The target is a cytochrome c domain-containing protein, or possibly one domain of it: MLLPLAHEKTELIEVVRITDPMRHLSAEDLVGDDVAIWEPTQANQVLTLIKDLPGSELHRCFIPGWGIRAHSATDLLFQVAFCSRCHGARLRGPSVPAAQMGIHSFDPDSPPARELLERFRGSQSG

The starting binder is a nanobody: QVQLQESGGGLVQAGGSLRLSCTASGRTSSILSVGWFRQAPGKDREFVAAIFWAGGSTDNAGSVKGRFTISRDNAKNTVYLQMNSLKPEDTAVYYCAARLLGGGSLLKDADYWGQGTQVTVSS

The site combines target strand residues, including Glu11, Leu12, Glu14, Ile37 and His71, with a loop running from Ser72 to Leu76. The nanobody meets it with all three binding loops (CDR1, CDR2 and CDR3) and its framework residue Phe47. Numbering is sequential along each chain and follows no antibody scheme.

All structures and binding effects described here are computed predictions, not measurements. Each mutant is built on and compared with the baseline, the best design up to that point, and substitutions are always in the nanobody.

Problem: What do Ser33Ile in CDR1 and Ser57Asn and Asp59Thr in CDR2 do together?

Solution: They are predicted to impair binding severely, so the starting design stays. Ser33 normally hydrogen-bonds to the backbone of target Ala73, Ser57 bonds to target Glu11, and Asp59 grazes target Thr74. The mutant cannot be placed reliably. Isoleucine lacks serine's hydroxyl and takes more room, which may contribute.

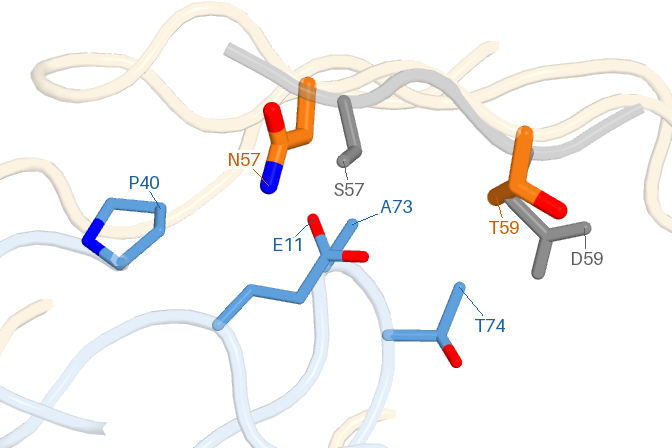
Ser57Asn and Asp59Thr overlaid on the starting pose near target Glu11, Ala73 and Thr74, with old side chains gray, new ones orange and target residues blue. In every panel, a dashed line is a polar contact in that particular model; the description keeps to bonds found in a majority of the models.

Problem: How does a mutant with Gly55Phe and Ser57Ala in CDR2 and Leu107Gln in CDR3 fare?

Solution: It is more likely to bind, by the model, and becomes the baseline. Gly55 has no lasting contact, whereas Phe55 rests against target Leu12, Glu39 and Pro40. That added surface plausibly outweighs losing Ser57's hydrogen bond to target Glu11.

CDR3 also rearranges its contacts. Gln107 lets go, and the backbone bond to target Thr74 passes to binder Leu106, which leaves target Asp75. Binder Gly104 and Ser105 gain hydrogen bonds to target Leu76 and Asp75, respectively.

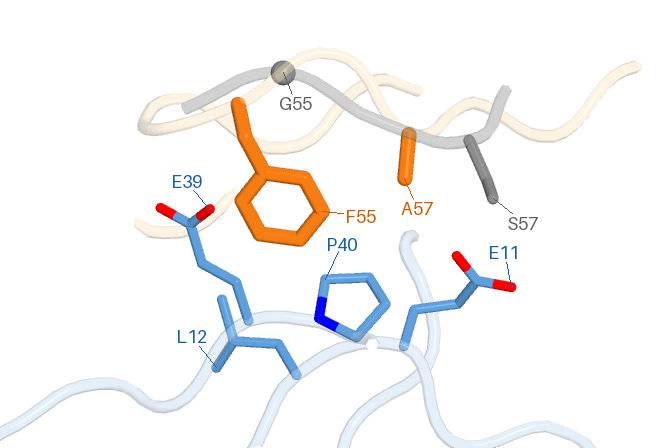
Gly55Phe and Ser57Ala beside target Glu11, Leu12, Glu39 and Pro40.

Problem: What happens with Leu106Val alone in CDR3?

Solution: Predicted binding falls sharply, and leucine stays. Leu106 lies against target Thr74 and shares a backbone bond with it, but Val106 only brushes target Asp29 and Leu76 in a shifted pose. Binder Arg99 gains a bond to the backbone of target Asp75, while the new Gly104 and Ser105 bonds disappear. Valine branches close to the backbone, which may disfavor this particular loop arrangement.

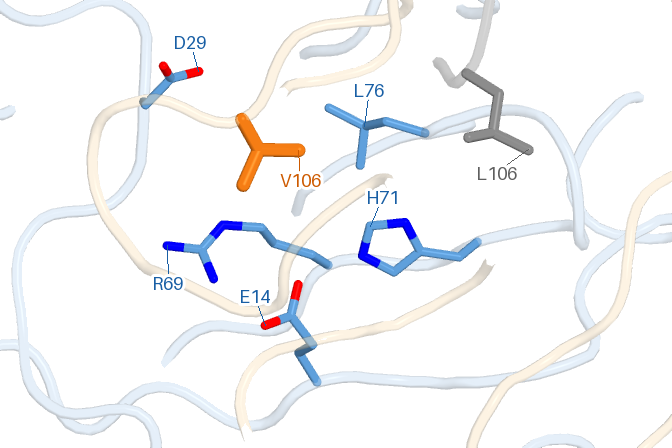
Leu106Val near target Asp29, His71 and Leu76, with the old binder overlaid on the new pose.

Problem: What is the effect of Gln107Ile, one position along?

Solution: This mutant is less likely to bind, by the model, and is dropped. Neither residue holds a steady contact, so direct interactions do not explain it. The backbone bonds from binder Gly104 and Leu106 vanish, as does Ser105's bond to target Asp75, suggesting an effect on loop shape.

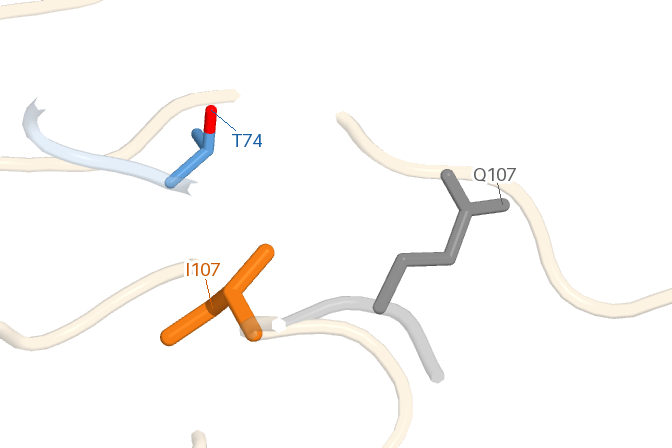
Gln107Ile beside target Thr74.

Problem: How do Ser33Leu in CDR1 and Phe52Val and Ala57Tyr in CDR2 compare with the baseline?

Solution: The model makes binding far less likely, and none is kept. Phe52 spans the site, touching target Glu11, Leu12 and His71 through Ala73. Valine would cover less, while the larger residues at 33 and 57 could crowd their neighbors. With no dependable pose, both ideas remain guesses.

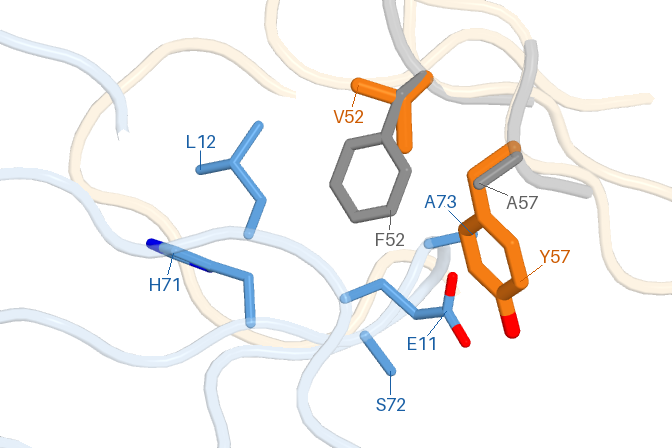
Phe52Val and Ala57Tyr overlaid on the baseline pose near target Glu11, Leu12 and His71.

Problem: What follows from Arg99Tyr and Gly104Ala in CDR3?

Solution: The pair is predicted to impair binding greatly and is discarded. Arg99 hydrogen-bonds to target His71 and the backbones of target Ser72 and Ala73, while Gly104 pairs with the backbone of target Leu76. The mutant's placement is uncertain, but tyrosine's single hydroxyl probably cannot replace arginine's spread of donors or its positive charge beside target Asp75.

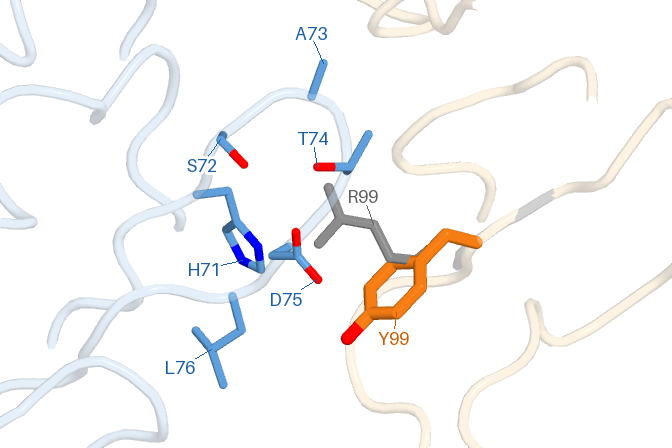
Arg99Tyr overlaid on the baseline pose, with target His71 through Leu76.

Problem: What about Phe52His in CDR2 with Leu101Arg and Gly102Trp in CDR3?

Solution: Binding becomes much less likely, by the model, so the baseline holds. There, Leu101 sits against target Glu14 and Ile37, and Gly102's backbone bonds to that glutamate. Tryptophan might obstruct so close an approach, while the other substitutions put polar groups in place of hydrophobic ones. No trustworthy pose emerges to test this.

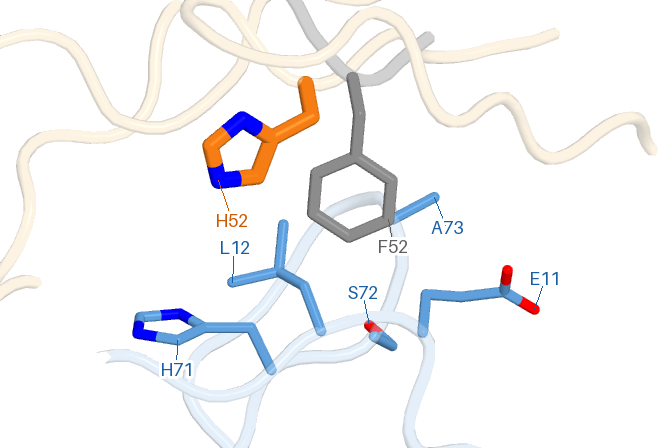
Phe52His among target Glu11, Leu12 and His71 through Ala73.

Problem: How does Phe52Arg in CDR2 combine with Arg99Gly in CDR3?

Solution: A large predicted loss of binding rules the pair out. It removes both Phe52's ring from target Leu12 and His71 and Arg99's bonds to the target loop, leaving no convincing pose. An arginine elsewhere apparently does not compensate, even on this acidic surface.

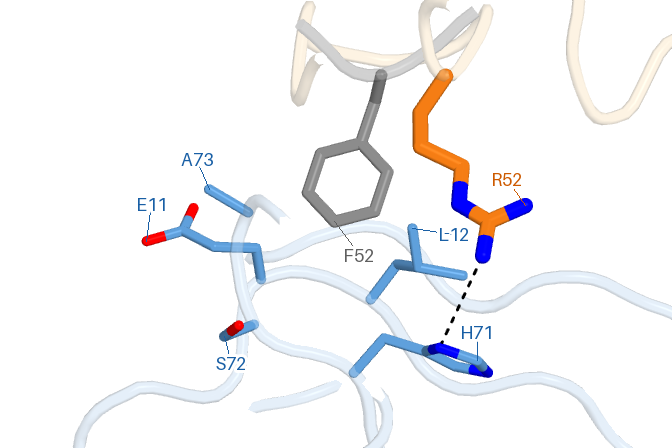
Phe52Arg near target Glu11, Leu12 and His71.

Problem: What comes of Phe52Leu and Phe55Gly in CDR2 with Gly103Ser in CDR3?

Solution: This mutant is far less likely to bind, by the model, and is set aside. Its position on the target is unresolved. Gly103 only skims target His71 and Leu76, whereas both phenylalanines lie against target Leu12. Shrinking one and removing the other's side chain may strip away too much packing.

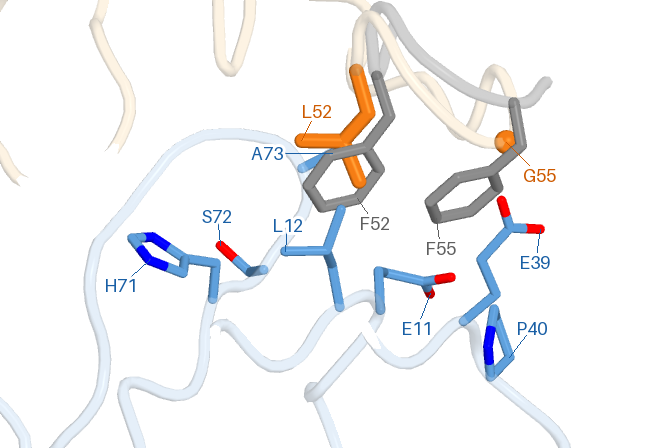
Phe52Leu and Phe55Gly with target Leu12, Glu39, Pro40 and His71.

Problem: What do Ser33Ile, Phe55Ile and Leu101Asn, one in each CDR, produce?

Solution: They strongly impair predicted binding and are not retained. The original residues contact target Ala73, the Leu12 patch and Glu14, respectively. New contacts cannot be assigned with confidence, but giving up a hydroxyl, a broad ring and a hydrophobic side chain could loosen several regions at once.

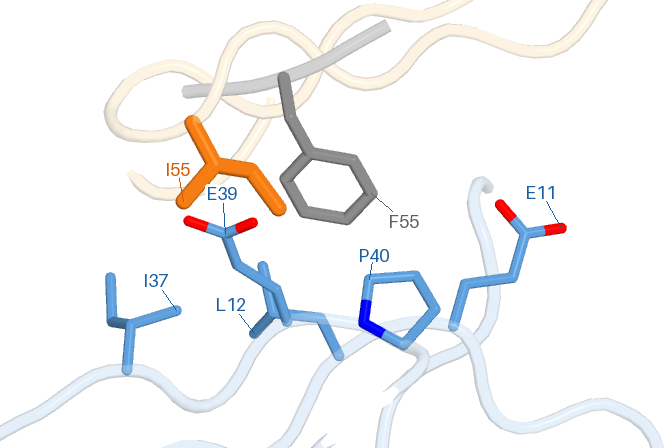
Phe55Ile beside target Leu12, Ile37, Glu39 and Pro40.

Problem: How does the nanobody respond to Ser33Ala in CDR1 with Gly104Tyr and Leu106Arg in CDR3?

Solution: Modelled binding is heavily impaired, leaving the baseline unchanged. Gly104 and Leu106 make backbone bonds to target Leu76 and Thr74, a close pairing that a bulky ring and a long charged chain might disrupt. Alanine also cannot make Ser33's side-chain bond to target Ala73. The model settles on no clear pose.

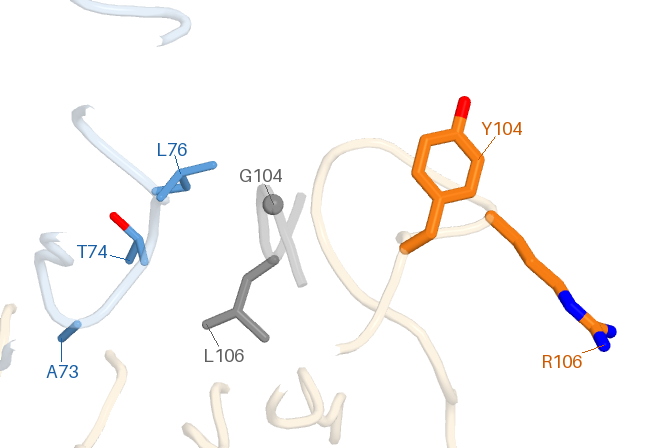
Leu106Arg and Gly104Tyr overlaid on the baseline pose near target Ala73, Thr74 and Leu76.

Problem: What happens when Phe52Leu in CDR2 is paired with Gln107Ile in CDR3?

Solution: Together they are predicted to improve binding, and both carry forward. Leu52 keeps target Glu11, Leu12 and Ala73 but releases His71 and Ser72. Ile107 now leans on target Thr74 and bonds through its backbone to target Asp75. Binder Phe55 exchanges target Pro40 for Ile37 and Trp38, and binder Ser33 loses its hydrogen bond.

Gln107Ile alone is unfavorable, so its effect may depend on context. Perhaps the smaller residue at 52 lets the nanobody settle differently.

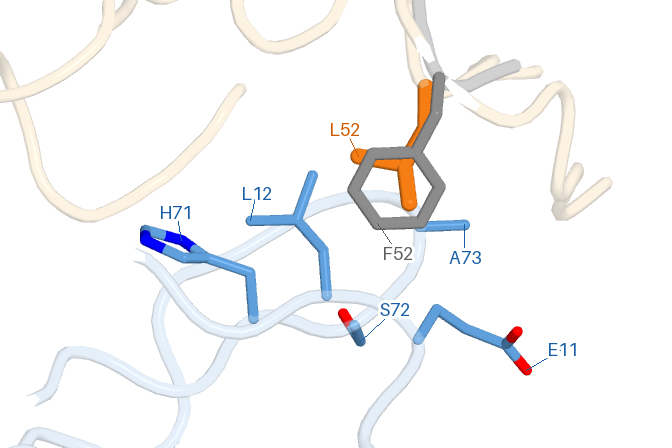
Phe52Leu with target Glu11, Leu12 and His71 through Ala73.

Problem: What do Leu32His in CDR1 and Leu106His in CDR3 change?

Solution: By the model, they make binding much less likely, and both leucines stay. Leu32 nestles against target Leu12 and His71, and Leu106 now lies by target Asp75 and Pro94. Polar, rigid rings may suit these contacts poorly, although there is no reliable pose to inspect.

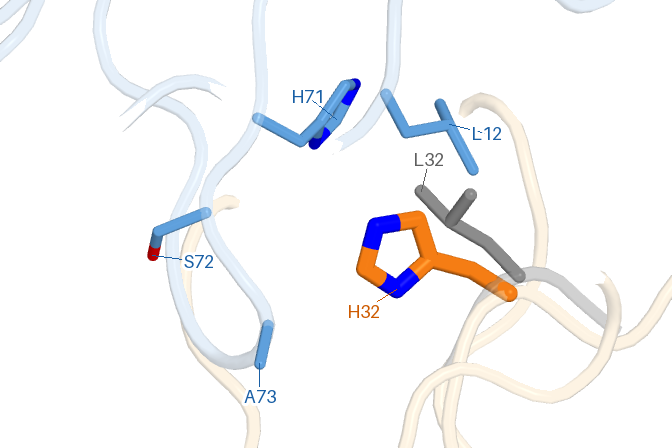
Leu32His near target Leu12 and His71.

Problem: What does Thr58Asp do in CDR2?

Solution: Predicted binding is about the same, so threonine remains. Either residue makes only glancing contact with target Ala73, which may explain why the added charge matters little.

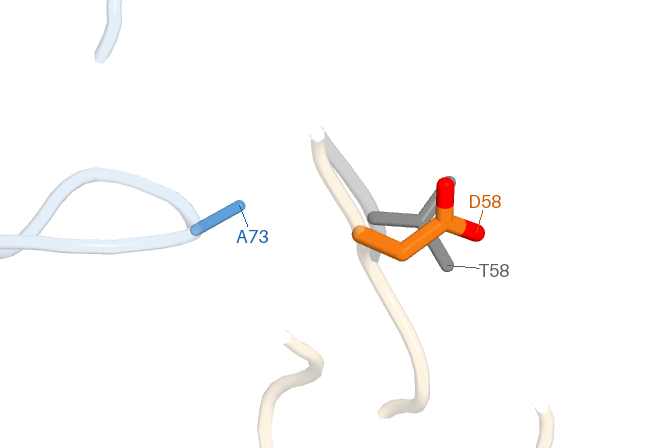
Thr58Asp beside target Ala73.

Problem: How do Gly103Ser, Leu106Val and Ala110Pro behave together in CDR3?

Solution: The mutant is more likely to bind, by the model, and takes over as the baseline. Position 106 moves from target Asp75 and Pro94 to Leu76, which binder Ser105 releases. Binder Gly102 gains a backbone bond to target Asp34, Ala57 reaches target Ala73, and Ile107 shifts its packing from target Thr74 to Asp75.

Neither Ser103 nor Pro110 contacts the target consistently, but both may restrict the loop's shape. Valine, costly earlier, is accommodated in this altered setting, though no single substitution can take the credit.

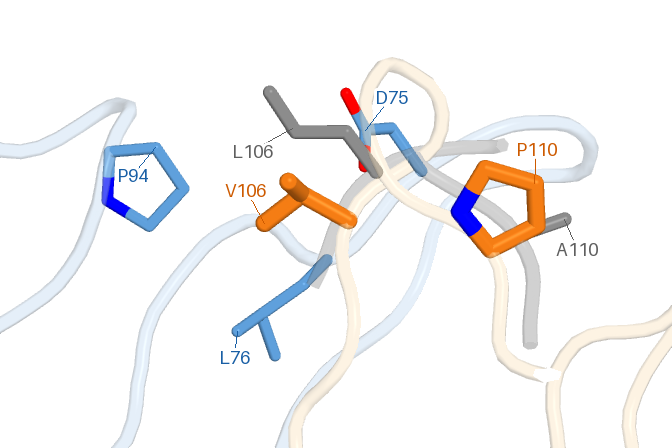
Leu106Val and Ala110Pro with target Asp75, Leu76 and Pro94.

Problem: What does Thr58Tyr do in CDR2?

Solution: It is predicted to improve binding and joins the baseline. Like threonine, tyrosine only grazes target Ala73, and binder Asp59 loses its packing against target Thr74. The contacts do not explain the gain.

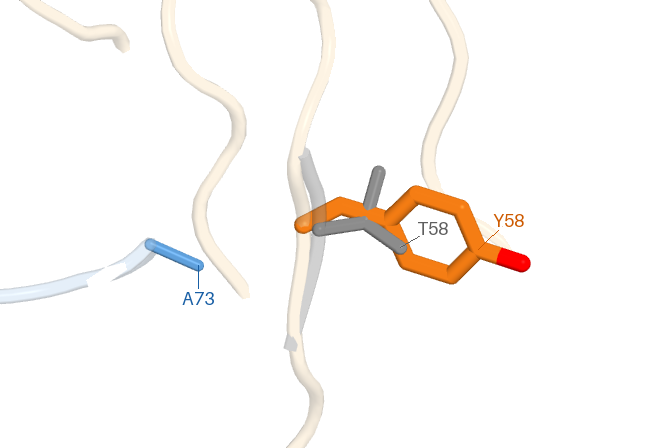
Thr58Tyr beside target Ala73.

Problem: What results from Phe55Tyr and Ala57Ser in CDR2 with Leu101Ser in CDR3?

Solution: Predicted binding drops steeply, and the baseline stands. Each new residue does make a hydrogen bond: Tyr55 to the backbone of target Ile37, Ser57 to target Glu11 and Ser101 to target Glu14. However, position 55 trades target Trp38 for Pro40, packing is lost at binder positions 50, 101 and 106, and Gly102's bond to target Asp34 breaks. Hydroxyls must shed water to bond at an interface, so they may repay too little to cover those losses.

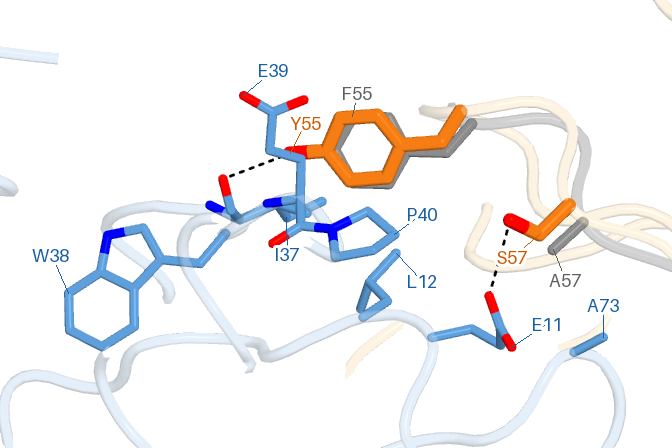
Phe55Tyr and Ala57Ser near target Glu11, Leu12 and Ile37 through Pro40.

Problem: How do Leu32Phe, Asp59His and Ile107Leu, one per CDR, fare?

Solution: They leave the nanobody far less likely to bind, by the model, and are rejected. Phenylalanine may overfill Leu32's space by target Leu12 and His71, and leucine's different branching may disturb Ile107's hold on target Asp75. Asp59 has only faint contacts to lose. Without a credible pose, the cause stays open.

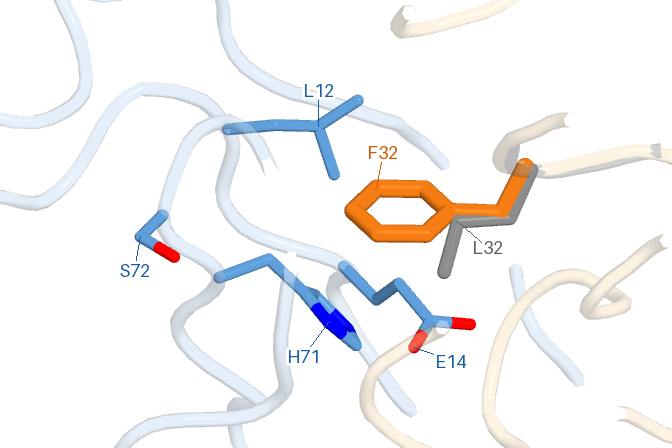
Leu32Phe overlaid on the baseline pose near target Leu12, Glu14 and His71.

The best design overall carries Phe52Leu, Gly55Phe, Ser57Ala, Thr58Tyr, Gly103Ser, Leu106Val, Leu107Ile and Ala110Pro. By the model, it is far more likely to bind than the start, and its interface is confidently predicted.

Its sequence is: QVQLQESGGGLVQAGGSLRLSCTASGRTSSILSVGWFRQAPGKDREFVAAILWAFGAYDNAGSVKGRFTISRDNAKNTVYLQMNSLKPEDTAVYYCAARLLGSGSVIKDPDYWGQGTQVTVSS

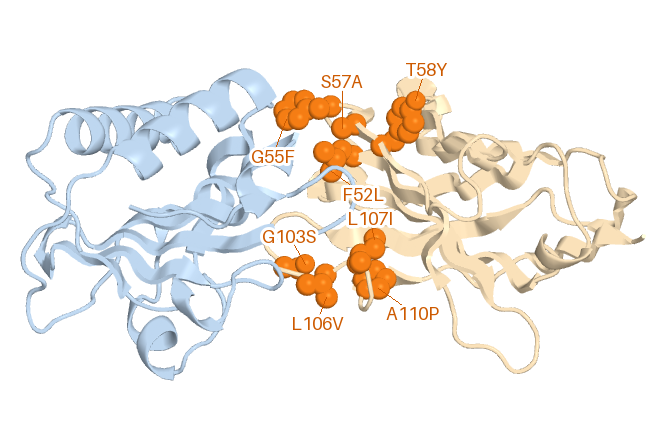
The final complex, with the target pale blue, the binder pale orange and side chains that differ from the start as orange spheres.

The predictions favor a binder that lays hydrophobic side chains around target Leu12. Binder Leu32 and Leu52 do this, as does Phe55, which extends to target Ile37, Trp38 and Glu39. Small Ala57 fits by target Glu11 and Ala73, while binder Phe47 and Ala50 meet target Thr74. Tyrosine is favored at binder position 58 for reasons that remain unclear.

In CDR3, they favor Arg99, whose long, charged side chain bonds to target His71 and the backbone of Thr74. Binder Leu101, Val106 and Ile107 supply aliphatic packing against target Glu14, Leu76 and Asp75, respectively. The backbone matters too, with Gly102 bonding to target Glu14 and Asp34, and Ile107 to target Asp75.

The predictions discourage replacing binder Arg99, enlarging positions 32, 33, 102 or 104, and trading hydrophobic packing for polar groups, although these warnings all come from combined substitutions. Positions 52, 106 and 107 are best judged in context, because the same substitution can appear in both favored and disfavored mutants.